Designing a minibinder for nuclear transport factor 2 from Tilletia

This site asks one small protein to satisfy several kinds of chemistry at once: a strand rich in lysine, a meandering loop with many oily side chains, and helices where an acidic group sits among aromatic rings. The target is nuclear transport factor 2 from Tilletia, and the binder has 92 residues. Every structure and outcome here is computed, judged from a modelled interface rather than measured.

The target sequence: MKKLKVKAGDDEEDVHLDSTQTFPPNTLPAPICLPSMNMDTIATEFTNFYYQTFDSNRSQLGSLYRPNSMLTFEGQPFQGNDAIVEKLASLPFQKVVHQVGTRDVQPTGADQSSLFVLVTGALVVDDGEHPMNFTQAFTLAPDGAGSFYVYNDCFRLSFG

The starting binder: GSSKNAVRFFFEFKREGKGIYSLTMLERIPEKGQDDVLSVYSFPNRYVKVDGKQYLVYRIIFRLKNGEYMSALLPFDANKDVKVEMTLEDEQ

Here is the predicted structure of the unmutated complex.
Amino acid sequence: MKKLKVKAGDDEEDVHLDSTQTFPPNTLPAPICLPSMNMDTIATEFTNFYYQTFDSNRSQLGSLYRPNSMLTFEGQPFQGNDAIVEKLASLPFQKVVHQVGTRDVQPTGADQSSLFVLVTGALVVDDGEHPMNFTQAFTLAPDGAGSFYVYNDCFRLSFG
Amino acid sequence: GSSKNAVRFFFEFKREGKGIYSLTMLERIPEKGQDDVLSVYSFPNRYVKVDGKQYLVYRIIFRLKNGEYMSALLPFDANKDVKVEMTLEDEQ
């Protein structure tokens, strides 16, 4: 059994494993907890954050990219966090909603430390009458400094 | 078989400007026994606004060498840079 001690500034708190879950919107998490995690949970939390941020303020996605990240958007490549965020911010959407349909995850990389995530779903732009199908693939990689980031990002609209 | 293990991690939460944030591991120190942590990963979980203050909550994940995963949710005030110390250790 493990426990986690956390100290931020002068505050210190012990955290124990429990069966806790997510926390309600517009609240902070209860005293720090360590739920069990697996690849499916990681991919779910990442894609929830990604699309919620994209749909609310996509210029804030820059925290997820690094200089070695690459986006291919409808066949056009972009390299590095600045170019990627500039492309996403420049998309001609006043309002966008991603509706995730499926999500698949596999470990990847020579040491299995990265995650490949495939998403299919529907995209509604500017309250349009018909959602457009999309497919998006991510590679989430460790950055060597304790974070996951988007190493690969490939987005396609699907028209059947 | 040795005594219990403990590994200490030092992180910095930092505002990078333009609504962009980072959580970076500055150092990890095996304090007792064997270093049984294979990897540490973090990523933002969600933004939360409480009483007019904005927070960014991170998921921090510890992958142990025995194949187990453990994690925590940590909220950070989006208006303050802070250093965070975390020690993952065996219970008695």
């Amino acid at each position: 059994m493990k426990k986690l001690k956390v100290k931020a500034g002068d505050d210190e708190e012990d955290v124990h494993l429990d069966s806790t879950q997510t926390f309600p919107p517009n609240t902070l998490p209860a005293p720090i907890c360590l739920p069990s995690m697996n690849m499916d949970t990681i991919a779910t939390e990442f894609t929830n954050f990604y699309y919620q941020t994209f749909d609310s303020n996509r210029s804030q996605l820059g925290s997820l990219y690094r200089p070695n990240s690459m986006l291919t958007f409808e066949g056009q490549p972009f390299q590095g966090n600045d170019a990627i965020v500039e492309k996403l911010a420049s998309l001609p959407f006043q309002k966008v909603v991603h509706q995730v349909g499926t999500r698949d995850v596999q470990p990847t990389g020579a040491d299995q430390s990265s995650l490949f995530v495939l998403v299919t779903g529907a995209l509604v732009v500017d309250d349009g009458e018909h959602p457009m199908n999309f497919t998006q693939a991510f590679t989430l990689a460790p950055d060597g400094a304790g974070s996951f980031y988007v190493y690969n990002d490939c987005f396609r609209l699907s028209f059947g | 078989g040795s005594s219990k293990n403990a590994v200490r991690f030092f992180f910095e939460f930092k505002r990078e400007g333009k609504g962009i944030y980072s959580l970076t591991m500055l150092e990890r120190i095996p304090e007792k026994g064997q270093d049984d942590v294979l990897s540490v990963y973090s990523f933002p979980n969600r933004y939360v606004k409480v009483d007019g203050k904005q927070y960014l909550v991170y998921r921090i994940i510890f992958r142990l060498k025995n194949g187990e995963y453990m994690s925590a949710l940590l909220p950070f005030d989006a208006n303050k840079d802070v250093k965070v110390e975390m020690t993952l250790e065996d219970e008695q």

Each mutant is made from the template, meaning the best design so far, and compared with it. Changes are always in the binder, and target residues are identified as such.

Would F43K, Y47H, V50A and E85Y hurt how this binder sticks? Yes, they are predicted to hurt badly, leaving no reliable bound structure. In the template, F43 rests against target I42, E45 and F148, Y47 against target F49, and V50 against target T27 and L28, while E85 pairs its backbone with target K7. Lost hydrophobic contact is a plausible cause, but no single change can be blamed.

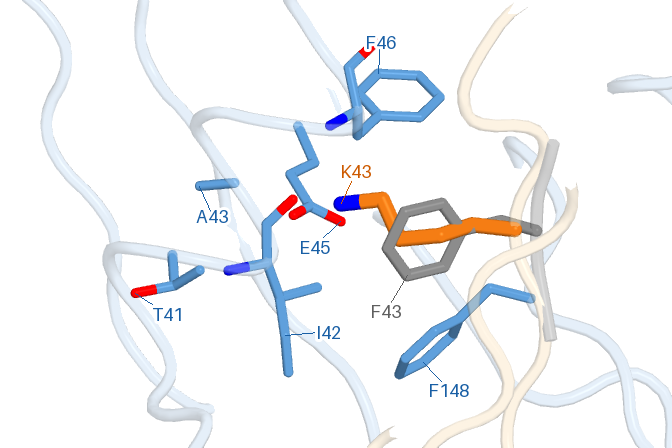
F43K, overlaid on the template's pose near target I42, E45, F46 and F148, with the old side chain gray, the new one orange and target residues blue. Here and below, any dashes link polar atoms that lie close in one sampled model; a bond that most other predictions lack is treated as absent in the text.

Would F11M, S42N, F43N and K83E make the binder better? Probably not; it looks far worse, and the model cannot place it with confidence. F11 has no steady target contact and K83 only grazes target K7, A8 and G9. Suspicion falls more on replacing S42, which hydrogen-bonds to target G146, S147 and F148, and on putting a polar amide in place of the F43 ring.

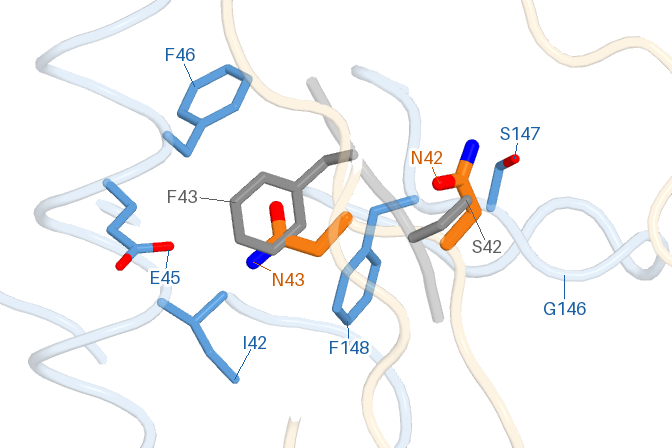
F43N and S42N, overlaid on the template's pose near target I42, E45, F46 and G146 to F148.

If a mutant with F11L, S42D, L73M and M86V were built, would it beat the template? Probably not; it is predicted to fall far short, with no dependable pose. L73 normally touches target F23 and P29, and M86 brushes the lysine-rich strand. Aspartate at 42 brings a charge to a spot lined with target backbone, which may be costly, though the other changes could contribute.

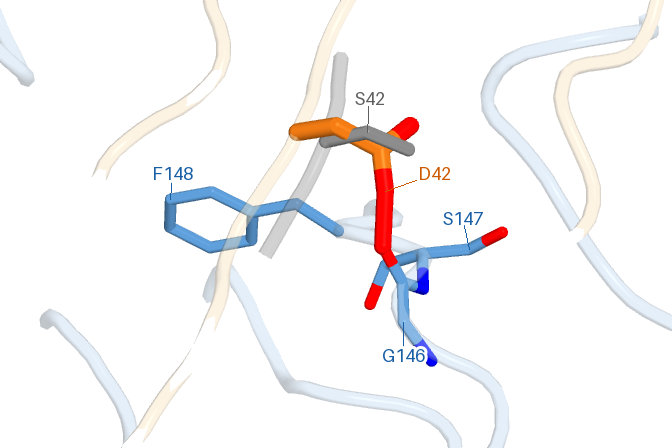
S42D beside target G146, S147 and F148.

Is F62A a gain, a loss or a wash? A predicted loss. The F62 ring, on binder strand 4, lies against target L4, and alanine makes no lasting contact. Binder M86 picks up target L4 and binder L74 reaches target P31, but binder R46, V48 and V57 all lose target F23. Removing the ring seems to unsettle more than its own corner.

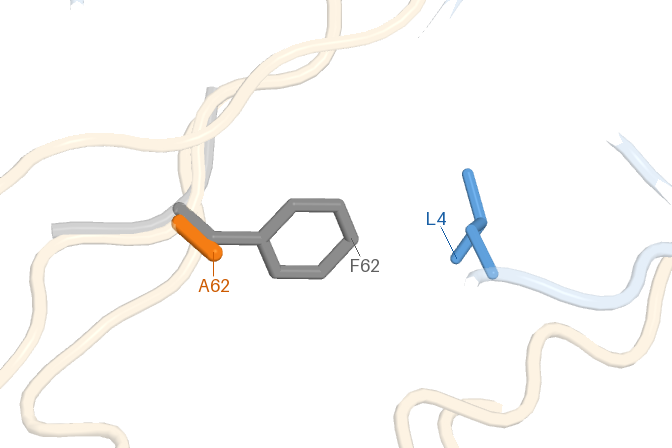
F62A beside target L4.

Does P44I reduce the binder's affinity? Yes, predicted affinity decreases. P44, on strand 3, touches both F49 and L64 in the target's helices, whereas isoleucine keeps only F49. Binder L74 gains target P31, but the same contacts with target F23 vanish again. Proline's compact ring probably fits here better than a branched chain.

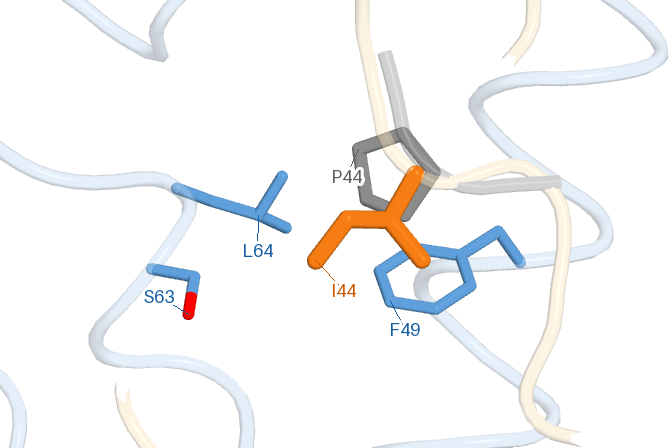
P44I beside target F49, S63 and L64.

Is this binder improved by F11L, M25K, E89L and E91V? It appears not; predicted binding worsens sharply and the pose becomes uncertain. In the template, M25 makes a backbone hydrogen bond with target A145, E89 forms salt bridges with target K3 and K5, and E91 lies along target M1 to K3. Removing acids beside those lysines may be the trouble, but this mutant cannot separate the causes.

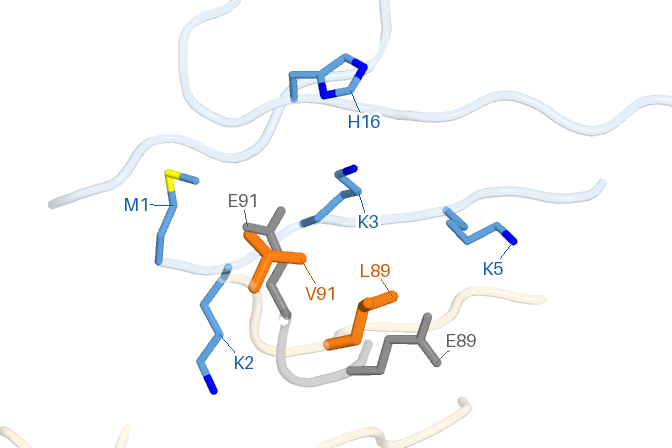
E89L and E91V near target M1, K2, K3, K5 and H16.

Would F43L hurt how the binder sticks? No, it should help, and it becomes the template. Where phenylalanine meets target I42, E45 and F148, leucine settles against target F46. The predicted gain comes even though binder E89 loses its salt bridge to target K5. Reaching F46 with a nonpolar surface may be what this strand 3 position rewards.

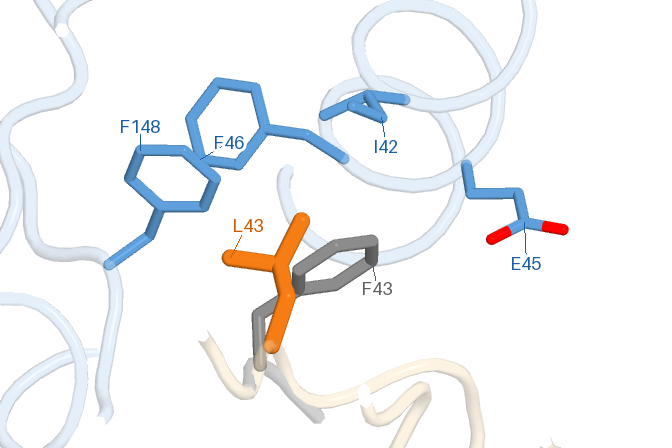
F43L among target I42, E45, F46 and F148.

Would N45R make the binder better? Probably not; it looks far worse. Binder N45 hydrogen-bonds to target E45, and arginine turns this into a salt bridge, while binder R59 presses against the same glutamate and binder E89 regains target K5. These contacts do not explain the loss. One guess is that a second arginine crowds a glutamate already paired with binder R59.

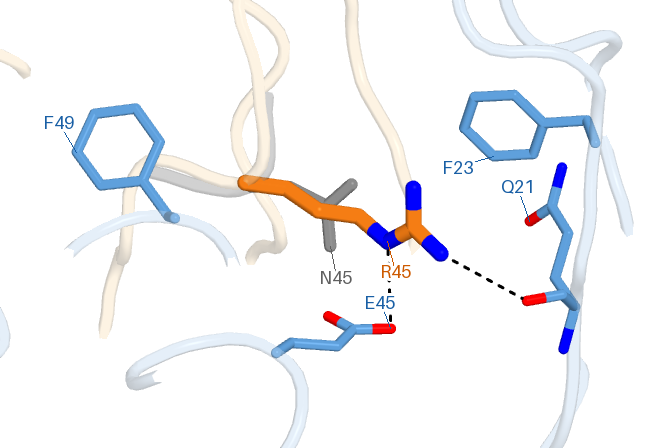
N45R near target Q21, F23, E45 and F49.

If the E91M mutant were built, would it beat the template? Probably not; they are predicted to be even, so the template stays. In this loop near the binder's end, methionine keeps the backbone hydrogen bond to target M1 and the contacts with target M1 and K3. It adds target K2, and binder E89 recovers its bridge to target K5. The acid at 91 seems dispensable.

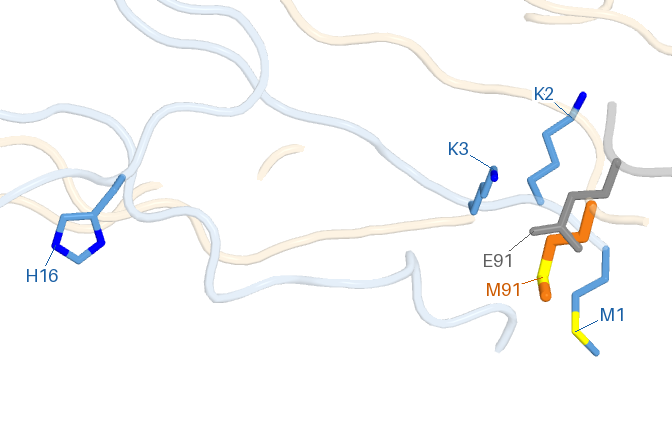
E91M near target M1, K2, K3 and H16.

Taken together, are M25T, Y47I, V48L and L56Y a gain, a loss or a wash? A large predicted loss. L48 reaches target F23 and P29, but T25 gives up the backbone bond to target A145, and neither I47 nor Y56 holds target F49 as their predecessors do. Binder L23 also loses its hydrogen bond to target S147, and binder L43 leaves target F46. Better loop contact apparently cannot offset these combined losses.

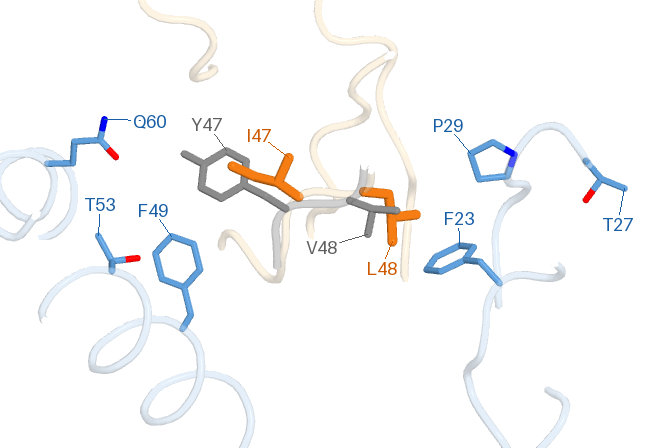
V48L and Y47I near target F23, T27, P29, F49, T53 and Q60.

Does S42P reduce affinity? Yes, predicted affinity falls steeply, with no trustworthy pose. S42, on strand 3, pairs its backbone with target G146 and F148 and also hydrogen-bonds to target S147. Proline has neither a backbone NH nor a hydroxyl, so it probably breaks this network. This change stands alone, which supports the earlier suspicion that serine suits the position.

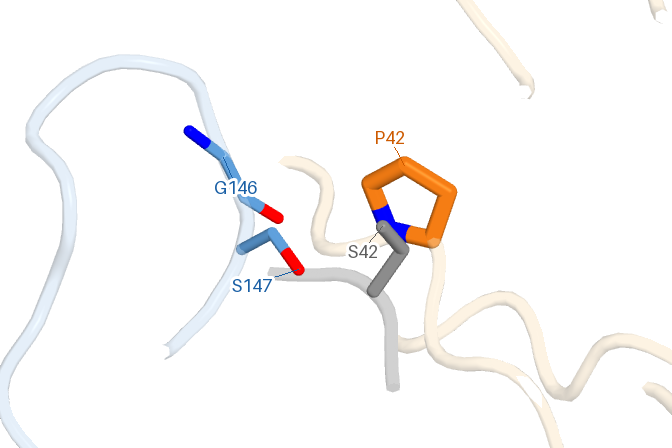
S42P beside target G146 and S147.

Is the binder improved by D36Y, S42K, L88R and E89A? It appears not; predicted binding is far worse, with no settled placement. The mutant removes the salt bridges from D36 to target K2 and from E89 to target K3, and puts arginine where L88 touches target K2 and L4. Charge repulsion is plausible, but replacing S42 might be enough by itself.

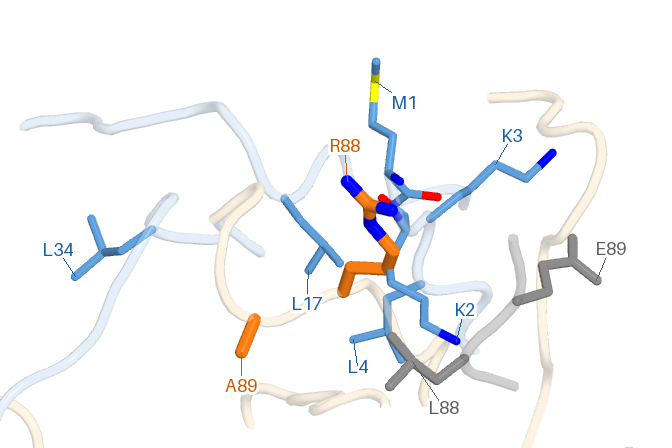
E89A and L88R, overlaid on the template's pose near target M1 to L4, L17 and L34.

Would E85K hurt how the binder sticks? Yes, it is predicted to hurt greatly, and no convincing complex emerges. E85, on strand 6, hydrogen-bonds to target K7 through the backbone, which lysine could also do, so that contact does not explain the result. The likelier cause is losing a negative charge, and adding a positive one, beside the target's lysines.

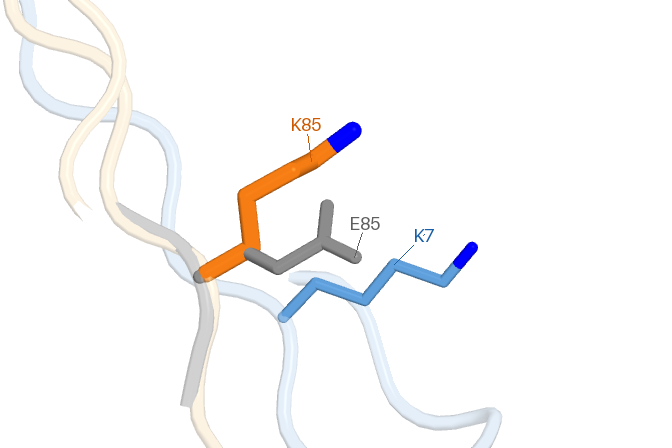
E85K, overlaid on the template's pose beside target K7.

Would Y69L, M70I, A72Q and E85M make the binder better? Probably not; it looks far worse, and its position on the target is unresolved. On strand 5, Y69 touches target M37, M70 touches target L17, and A72 skims target L4, I32 and C33. Reshaping this strand may spoil the fit, but the acid at 85 is also gone again, so the cause remains open.

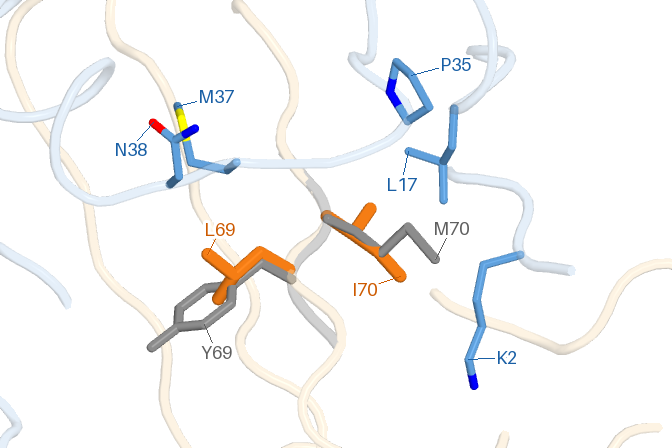
Y69L and M70I, overlaid on the template's pose near target K2, L17, P35, M37 and N38.

If the F62L mutant were built, would it beat the template? Probably not; it is expected to fall short. Leucine only grazes target L4, and neither binder M86 reaching that residue nor binder E89 bridging to target K5 makes up for it. Together with F62A, this suggests that position 62 needs the reach of the ring as well as hydrophobicity.

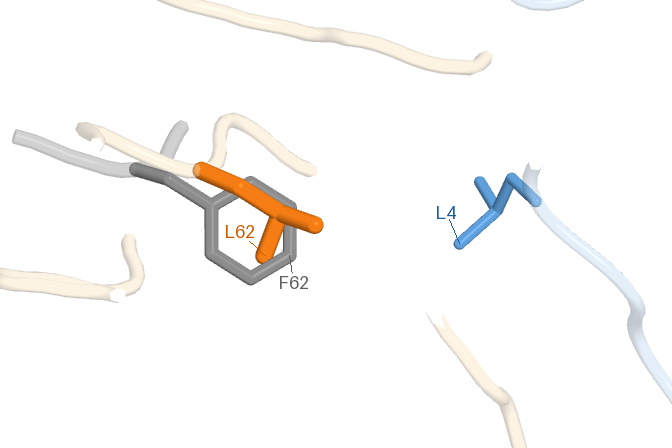
F62L beside target L4.

Is Y69F a gain, a loss or a wash? A predicted wash, and the template is unchanged. Phenylalanine keeps the contact with target M37, and a backbone hydrogen bond to target S36 appears. The tyrosine hydroxyl evidently contributes little.

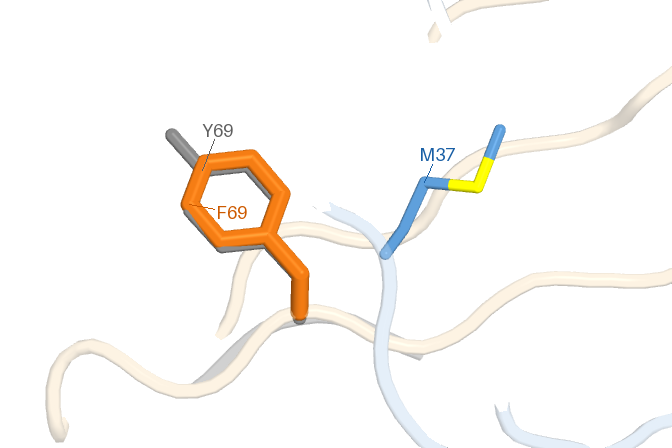
Y69F beside target M37.

Does L43Y reduce affinity? No, predicted affinity holds steady, and leucine stays. Tyrosine keeps target F46, adds target I42, E45 and F148, and hydrogen-bonds to that glutamate. Elsewhere, strand 6 gains contact with target L4 and K5, but binder S42 loses its bond to target S147 and binder I20 leaves target G62. A ring is thus tolerated, and contact with target F46 is what both residues share and F43 lacks.

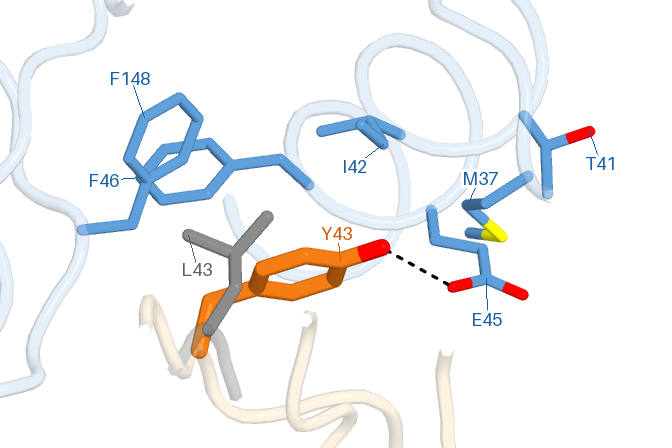
L43Y among target M37, T41, I42, E45, F46 and F148.

Is the binder improved by N5H, Y41L, R59L and E91R? It appears so; predicted binding strengthens, and this mutant becomes the template. L41 keeps target P142 and F148 and adds G146 and S147. L59 gives up the salt bridge to target E45 but lies against it and target L34 and M37. R91 keeps the backbone bond to target M1 and gains a hydrogen bond to target H16, while H5, like N5, hardly meets target K2. Nearby, binder I61 moves from target M37 to F148. Snugger nonpolar contact may explain the gain, but no single change can claim it.

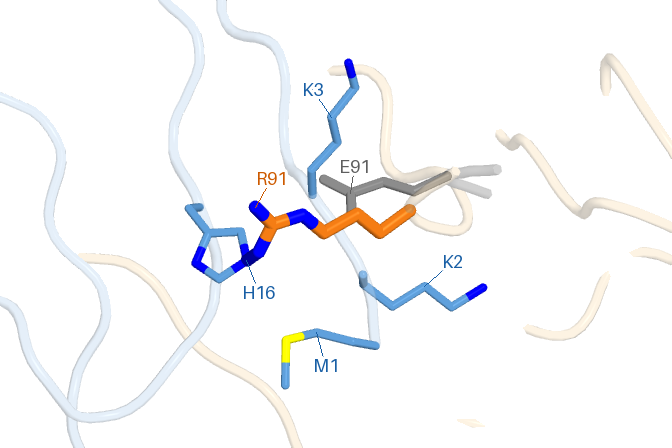
E91R near target M1, K2, K3 and H16.

That mutant is the best design overall. It carries N5H, Y41L, F43L, R59L and E91R, has a confidently modelled interface, and is predicted to bind far better than the starting binder.

The final sequence: GSSKHAVRFFFEFKREGKGIYSLTMLERIPEKGQDDVLSVLSLPNRYVKVDGKQYLVYLIIFRLKNGEYMSALLPFDANKDVKVEMTLEDRQ

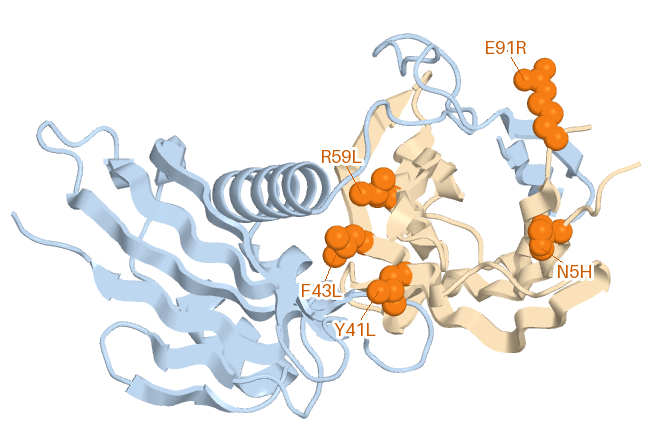
The whole final complex, with the target pale blue, the binder pale orange and the side chains that differ from the start as orange spheres.

What does this target want from a binder? The predictions favor backbone pairing in two places: binder strand 6 along target M1 to K7, and binder S42 and M25 against target A145 to F148. They favor keeping serine at 42 and glutamate at 85. Binder D36, E89 and D90 supply salt bridges to target K2 and K3, although none is tested alone.

For side-chain fit, the predictions favor leucine or tyrosine at 43 against target F46, proline at 44 against target F49 and L64, asparagine at 45 facing target E45, and phenylalanine at 62 against target L4. Leucines at 41 and 59 and arginine at 91 are supported only as part of a group. Position 69 accepts tyrosine or phenylalanine, and 91 tolerates losing its charge. The changes to avoid are proline at 42, isoleucine at 44, arginine at 45, a smaller residue at 62 and lysine at 85. Extra contacts, even a new salt bridge, do not by themselves bring stronger predicted binding.